# Side-chain recognition between a nanobody and a DUF6702 family protein

The target was a DUF6702 family protein from an unclassified Psychrosphaera, possibly a single domain of it: MTYRWFTLIPFLIVLLMSNSAAAHKLKSAFSIVLFNERTGFLEVMHRYSLHDAEEAAQELFKGKSDIIDDPKTQQKFADYIMSNFQIRDENKQPIPLNFVGSQNDAGYFWIYQDYKLTRQYKWIEIKQLALTELWREQMNAVNVENSGQTSTVTFSAGDNWQRVITQVNSKLN

The starting binder was a 114-residue nanobody: QVQLQESGGGLVQAGGSLRLSCAASGSTDGIVVMGWYRQAPGKQREFVAISFGGLTRYAGSVKGRFTISRDNAKNTVYLQMNSLEPEDTAVYYCNVLKGSEDYWGQGTQVTVSA

The predicted pose of the binder on its target:
Amino acid sequence: MTYRWFTLIPFLIVLLMSNSAAAHKLKSAFSIVLFNERTGFLEVMHRYSLHDAEEAAQELFKGKSDIIDDPKTQQKFADYIMSNFQIRDENKQPIPLNFVGSQNDAGYFWIYQDYKLTRQYKWIEIKQLALTELWREQMNAVNVENSGQTSTVTFSAGDNWQRVITQVNSKLN
Amino acid sequence: QVQLQESGGGLVQAGGSLRLSCAASGSTDGIVVMGWYRQAPGKQREFVAISFGGLTRYAGSVKGRFTISRDNAKNTVYLQMNSLEPEDTAVYYCNVLKGSEDYWGQGTQVTVSA
Repeated sequence: MTYRWFTLIPFLIVLLMSNSAAAHKLKSAFSIVLFNERTGFLEVMHRYSLHDAEEAAQELFKGKSDIIDDPKTQQKFADYIMSNFQIRDENKQPIPLNFVGSQNDAGYFWIYQDYKLTRQYKWIEIKQLALTELWREQMNAVNVENSGQTSTVTFSAGDNWQRVITQVNSKLN
Repeated sequence: QVQLQESGGGLVQAGGSLRLSCAASGSTDGIVVMGWYRQAPGKQREFVAISFGGLTRYAGSVKGRFTISRDNAKNTVYLQMNSLEPEDTAVYYCNVLKGSEDYWGQGTQVTVSA
């Protein structure tokens, strides 16, 4: 009598499908590029999960690397990130970012860079492919903040330079 | 060496405000990054706020309620905490970065009662 109603197995199928949809949060990184009008600096911050940074350091620098407690490993990882994060101007000339420092705490590895701006840019081009040679699923998000506006570009394995308009949008109003 | 002195913690009722201060002294040339972290009993230390040049970043749980600011002439960072909730109860730690070296304060207790 109640037996035929249990053919409503579609409810269980929906639950299984919901579980399948939740699988894609691994291997990401976040960066911000700020045009700081008040100081005249381009300011850059990178954030990696400490777990991913530790795993990456072991893959990149052989399995003896300790990103948590070894300053040499921390510097190697920062150097690797900086060599794989590039900004260039309208003429495809590098914008040479300077290392400010790095830190690892509260579950993250942070890298800080800056550059003293000498002019305004109509656009910049960014390439951020760090760790995409290790992990095909790596996704790097970069927010560019300029004059109160934010543009986001994302990078996966095989991506190339992406252009971000940086001319002040207040002039268009 | 950099020494950090935190102040401004205490007991406050929910909905109230506190202002934390952290003054850096000693070899303070080259401090560019300053921040606040917190640790509740039985939990891992968590990020609260960072100040790096013109960049400010907040944990999602405090965004819109907390404001980080700094006075570079005094080498002091502040955390203005408004609309405090019992979940904000923790020891709050000041952090500064000089080059690749982290410096930490001893922490200041913040307790938010219902």

The site lay almost entirely on target β-strands, where hydrophobic residues such as I32, M45, V100 and Y112 mingled with polar ones such as E43, Q103 and D105. The nanobody met it with all three CDR loops and part of its framework. Residues are numbered sequentially along each chain, without an antibody numbering scheme.

All structures and binding effects here were computed, and none has been tested by experiment. Each trial was compared with the baseline, the best design up to that point.

## Trial 1: R57K

Binder R57, in CDR2, lay against target I32 and M45. With lysine in its place, the design scored below the baseline. No reliable pose emerged, leaving the cause unclear, and arginine stayed.

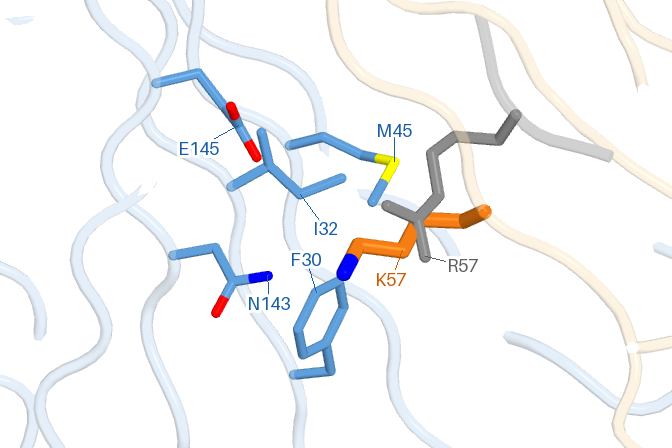
R57K near target F30, I32 and M45, with the old side chain in gray, the new one in orange and target residues in blue. In every panel, a dashed line is a polar contact in that particular model; the text goes by what most predictions agree on, which may be fewer bonds.

## Trial 2: L55I and D102P

In the binder, CDR2 residue L55 rested on target I32, L34, E43 and M45, while CDR3 residue D102 hydrogen-bonded to target Q103. Swapping both made predicted binding much stronger, and the pair entered the baseline.

I55 kept the same four partners, and P102 made no lasting target contact. Binder S100 gained a hydrogen bond to the backbone of target S102, while binder L97 left target G101 and S102. Isoleucine may have fitted the largely hydrophobic patch better, or proline may have stiffened CDR3 in a useful shape, but neither swap was tested alone.

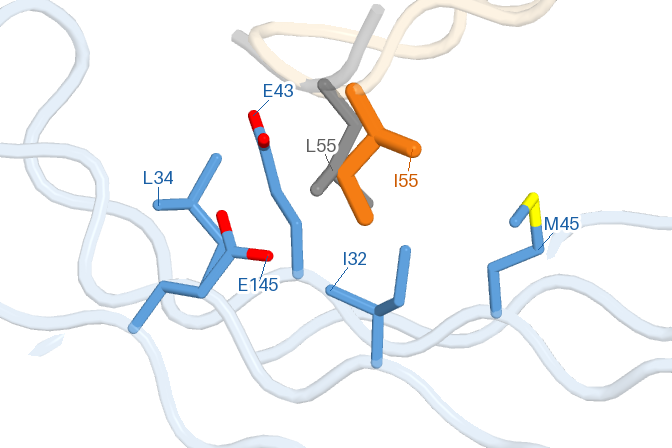
L55I among target I32, L34, E43 and M45.

## Trial 3: S100W

Binder S100, in CDR3, hydrogen-bonded to both the backbone and side chain of target S102. The tryptophan variant badly underperformed in silico and could not be placed with confidence. A bulky indole probably could not reproduce serine's close polar contacts.

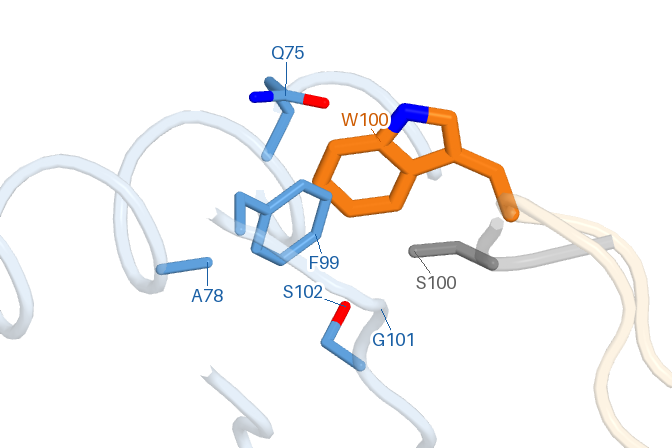
S100W beside target F99, G101 and S102.

## Trial 4: G54Y

The backbone of binder G54, in CDR2, formed a hydrogen bond with target E43. Tyrosine here scored far below the baseline and gave no dependable pose. Glycine permits backbone angles that other residues resist, and the bond may have relied on that freedom.

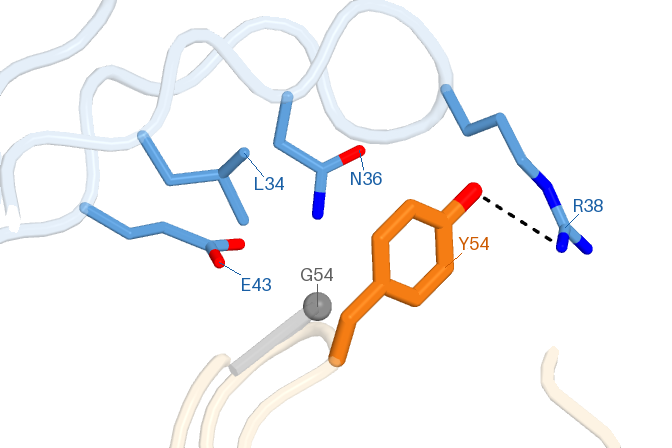
G54Y near target L34, N36 and E43.

## Trial 5: R57K

In the baseline carrying I55 and P102, binder R57 touched target M45 and W110. Lysine was tried again, and the variant outperformed the baseline in silico and replaced it.

K57 kept both contacts and added target F30, despite lying near the like charge of target R47. In the binder framework, R45 formed a salt bridge with target D105 and W104 leaned on the same residue, while Y37 traded its hydrogen bond to D105 for contact with target A106. Lysine's slimmer tip may have settled more easily here. Given trial 1, its benefit evidently depended on the surrounding design.

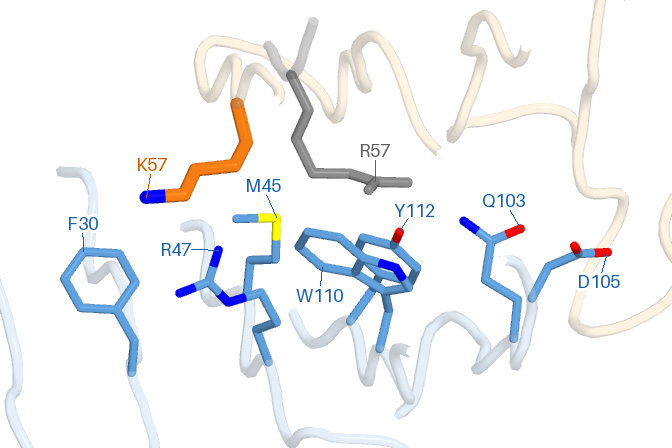
R57K near target F30, M45, R47 and W110.

## Trial 6: S100W

With K57 in place, binder S100 still held its two hydrogen bonds to target S102, and tryptophan was tried once more. Predicted binding was far weaker, with no trustworthy pose. The ring seemed too large in either background.

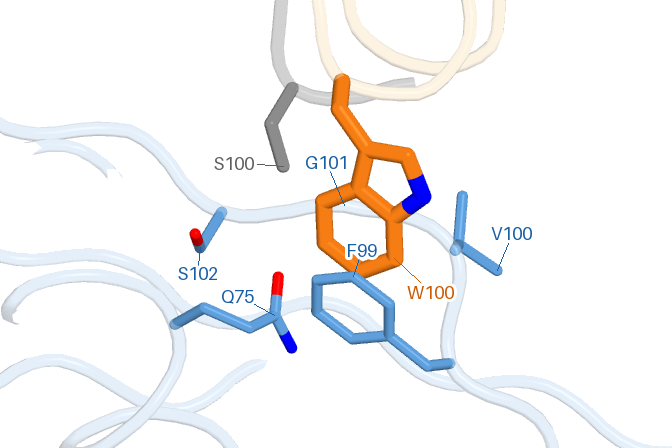
S100W laid onto the earlier design's pose, beside target F99, G101 and S102.

## Trial 7: G53M

Binder G53, in CDR2, only grazed target N36 and E43. The swap to methionine scored well below the baseline, and the pose became uncertain. This glycine may have mattered for loop shape or clearance more than for direct contact.

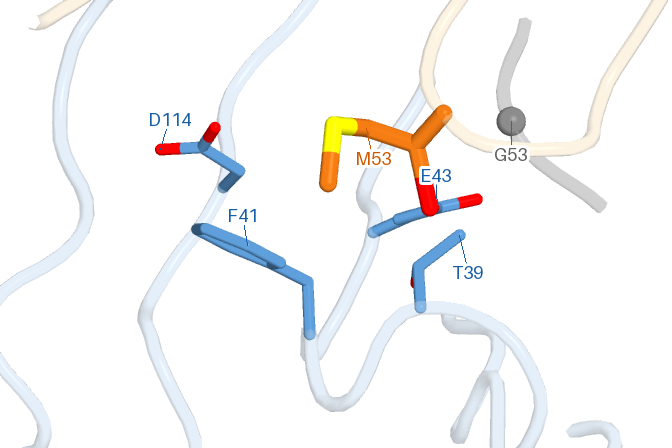
G53M near target T39, F41 and E43.

## Trial 8: N95F and S100L

Binder N95, in CDR3, brushed target Q103, and binder S100 hydrogen-bonded to target S102. Making both hydrophobic left predicted binding much weaker, without a settled pose. Each swap set a larger nonpolar group against a polar partner, so either could have been responsible.

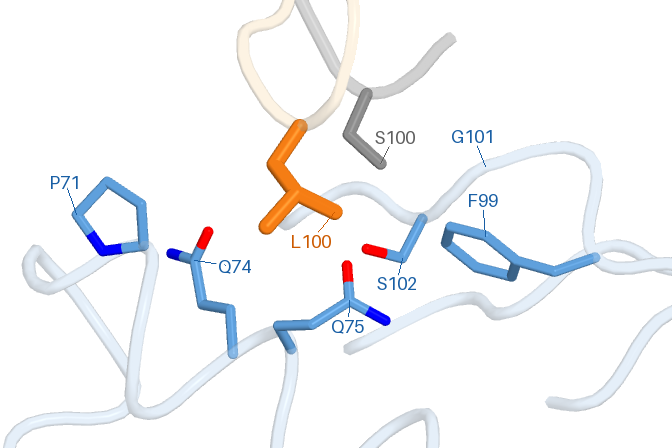
S100L near target Q75, F99, G101 and S102.

## Trial 9: F52R and G99A

Binder F52, in CDR2, spread across target E43, V44, V100, Y112 and Q113, while binder G99, in CDR3, skimmed target V100, G101 and S102. The double swap underperformed by a wide margin in silico and yielded no reliable pose. Losing the phenyl ring, restricting the loop, or both could account for it.

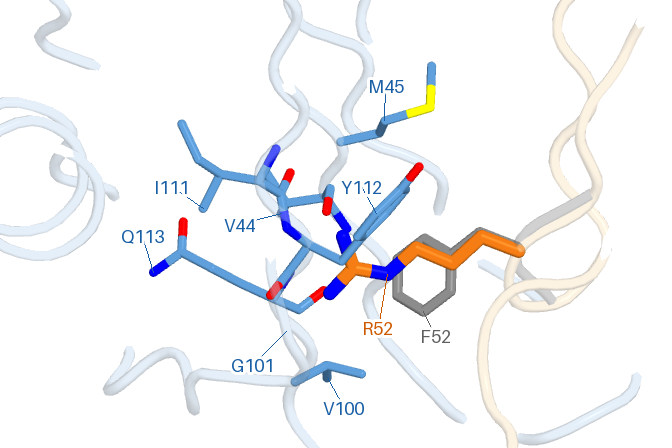
F52R laid onto the earlier design's pose, near target V44, V100, Y112 and Q113.

## Trial 10: V32K

Binder V32, in CDR1, sat against target V100. With lysine there, the design scored above the baseline and was carried forward.

K32 preserved that contact and added a salt bridge to target D114, and binder N95 gained a hydrogen bond to target Q103. Lysine's hydrocarbon stem likely stood in for valine while its charged tip reached an acid that valine could not use.

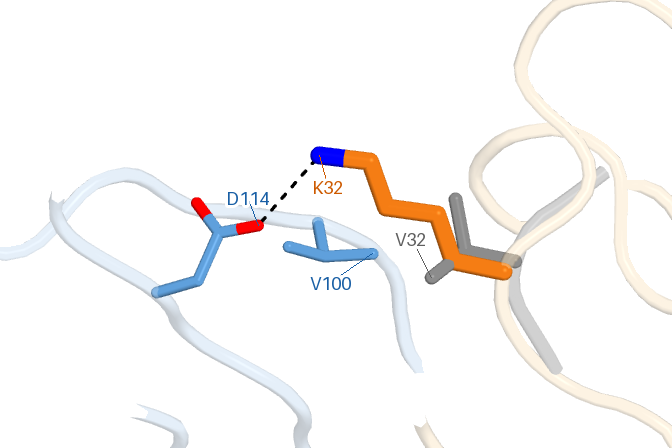
V32K with target V100 and D114.

## Trial 11: L97K and S100D

In CDR3, binder L97 rested on target Q103 and Y112, and binder S100 bonded to the backbone of target S102. With charges at both positions, predicted binding was far weaker.

K97 kept Q103 and bonded to the S102 backbone but lost Y112, while D100 had no persistent partner. Binder Y37, R45 and W104 also lost their contacts with target A106 and D105. The disturbance apparently spread beyond the loop, though it could not be assigned to one swap.

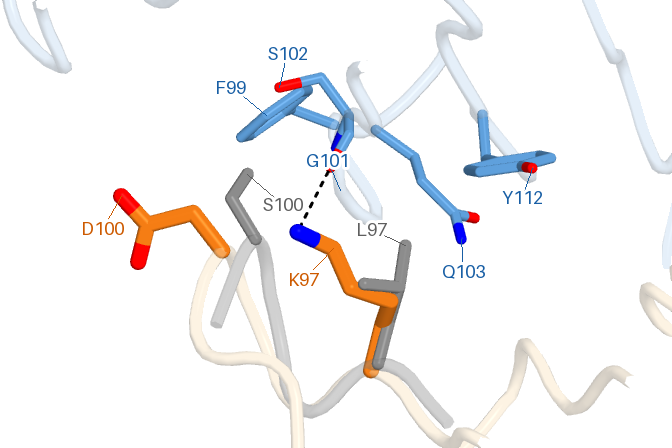
L97K and S100D near target S102, Q103 and Y112.

## Trial 12: F52I

Binder F52 still covered five target residues, including V100 and Y112. Isoleucine, introduced alone, scored far below the baseline and produced no convincing pose. Hydrophobicity by itself seemed insufficient, and the broad, flat ring probably mattered.

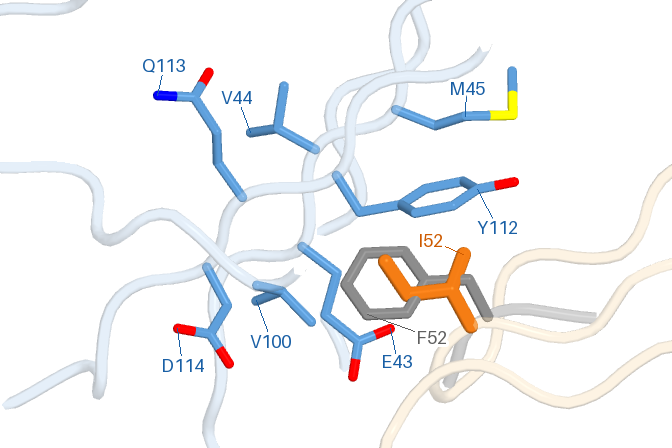
F52I among target E43, V44, V100, Y112 and Q113.

## Trial 13: S100G

This swap removed the side chain of binder S100, the residue bonded to the backbone of target S102. The variant underperformed in silico. G100 made only glancing contact with target V100, G101 and S102, and binder F52 lost target V44. Smallness was apparently not enough without the hydrogen bond.

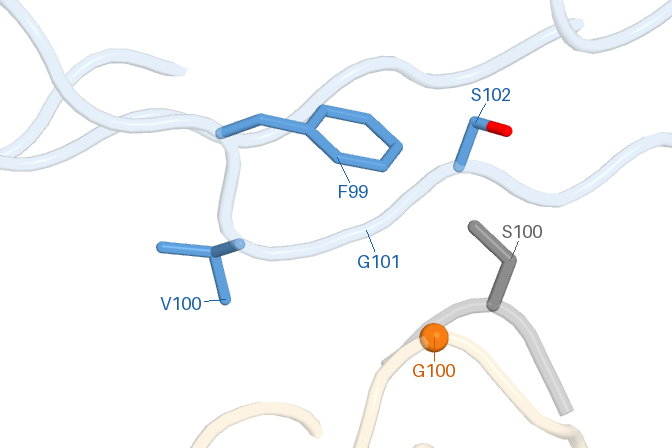
S100G beside target V100, G101 and S102.

## Trial 14: G99L

Binder G99 lay lightly along target V100, G101 and S102. Leucine made predicted binding much weaker. It only brushed V100, so its bulk bought no real packing. That small contact change hardly explains so large a drop, and CDR3 may have needed glycine's flexibility.

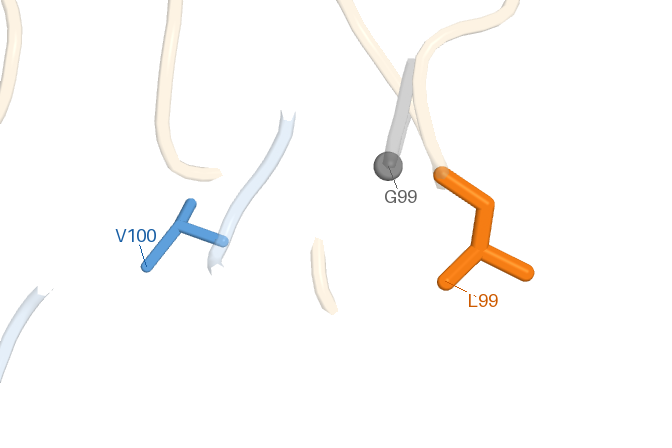
G99L beside target V100.

## Trial 15: K32R

Binder K32 touched target V100 and formed a salt bridge with target D114. Arginine outperformed it in silico and joined the baseline.

R32 kept both interactions, and binder Y37 lost a contact with target D105, so the contacts do not explain the gain. The guanidinium group may have met the carboxylate with better geometry.

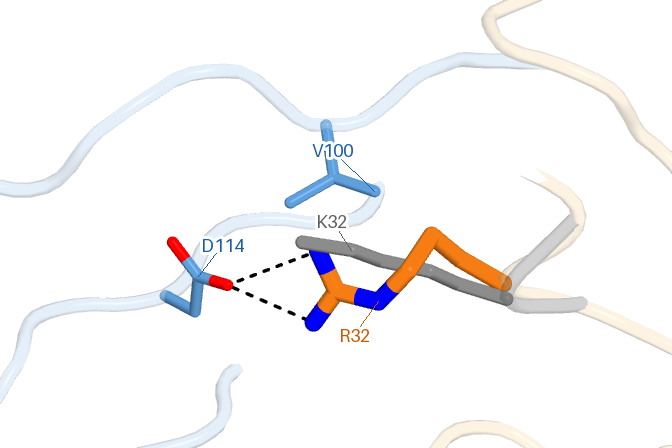
K32R with target V100 and D114, the old binder laid onto the new pose.

## Trial 16: S100D

Binder S100, still bonded to the backbone of target S102, was swapped for aspartate alone. The design scored below the baseline, and serine stayed.

D100 bonded to the backbone and side chain of S102 and touched target F99. Binder Y37 gained a hydrogen bond to target Q103, while binder I50 lost target Y112. The cost of partly burying a charge may have outweighed the added contacts.

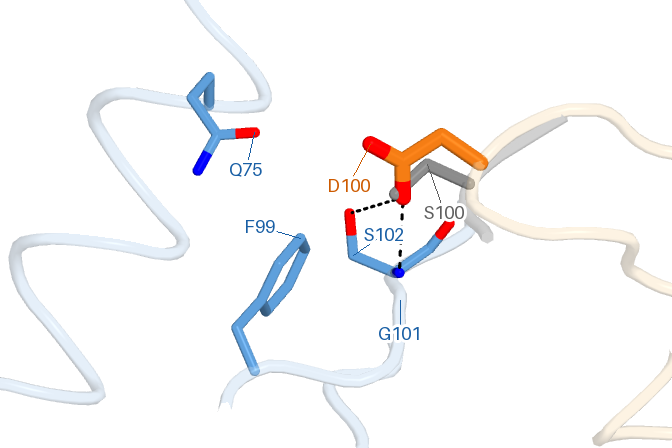
S100D near target F99, G101 and S102.

## The resulting design

The best design came from trial 15 and carried V32R, L55I, R57K and D102P. It scored far above the starting nanobody, with a confidently predicted interface.

Its sequence was: QVQLQESGGGLVQAGGSLRLSCAASGSTDGIRVMGWYRQAPGKQREFVAISFGGITKYAGSVKGRFTISRDNAKNTVYLQMNSLEPEDTAVYYCNVLKGSEPYWGQGTQVTVSA

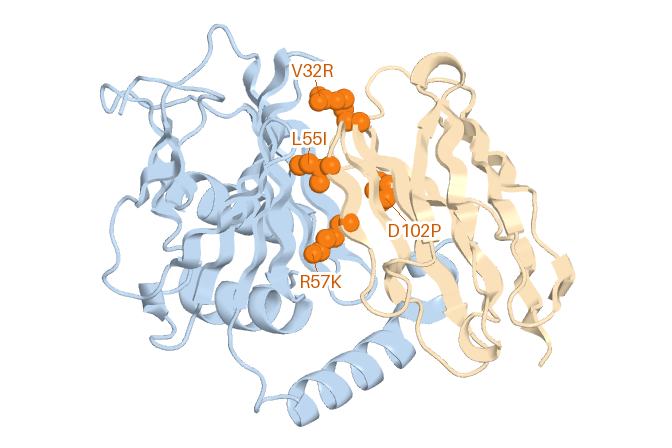
The whole final complex, with the target in pale blue, the binder in pale orange and side chains that differ from the start as orange spheres.

## What the target asks of a binder

The predictions favored an aromatic ring at binder position 52, over target V100 and Y112, and a long positive side chain at binder 32, preferably arginine, reaching target D114. Binder I55 covered the patch around target I32, L34 and M45, though its benefit was seen only together with P102. In that background, lysine was preferred at binder 57, against target F30, M45 and W110.

At binder 100, small, neutral serine bonded to the backbone of target S102 scored above every alternative tried. Binder L97 on target Y112, N95 on target Q103 and R45 on target D105 also supported the modeled interface, although none was varied alone.

The predictions disfavored bulk at binder glycines 53, 54 and 99, loss of the ring at 52, and large, acidic or absent side chains at 100. Positions that scarcely touched the target were not necessarily free to change.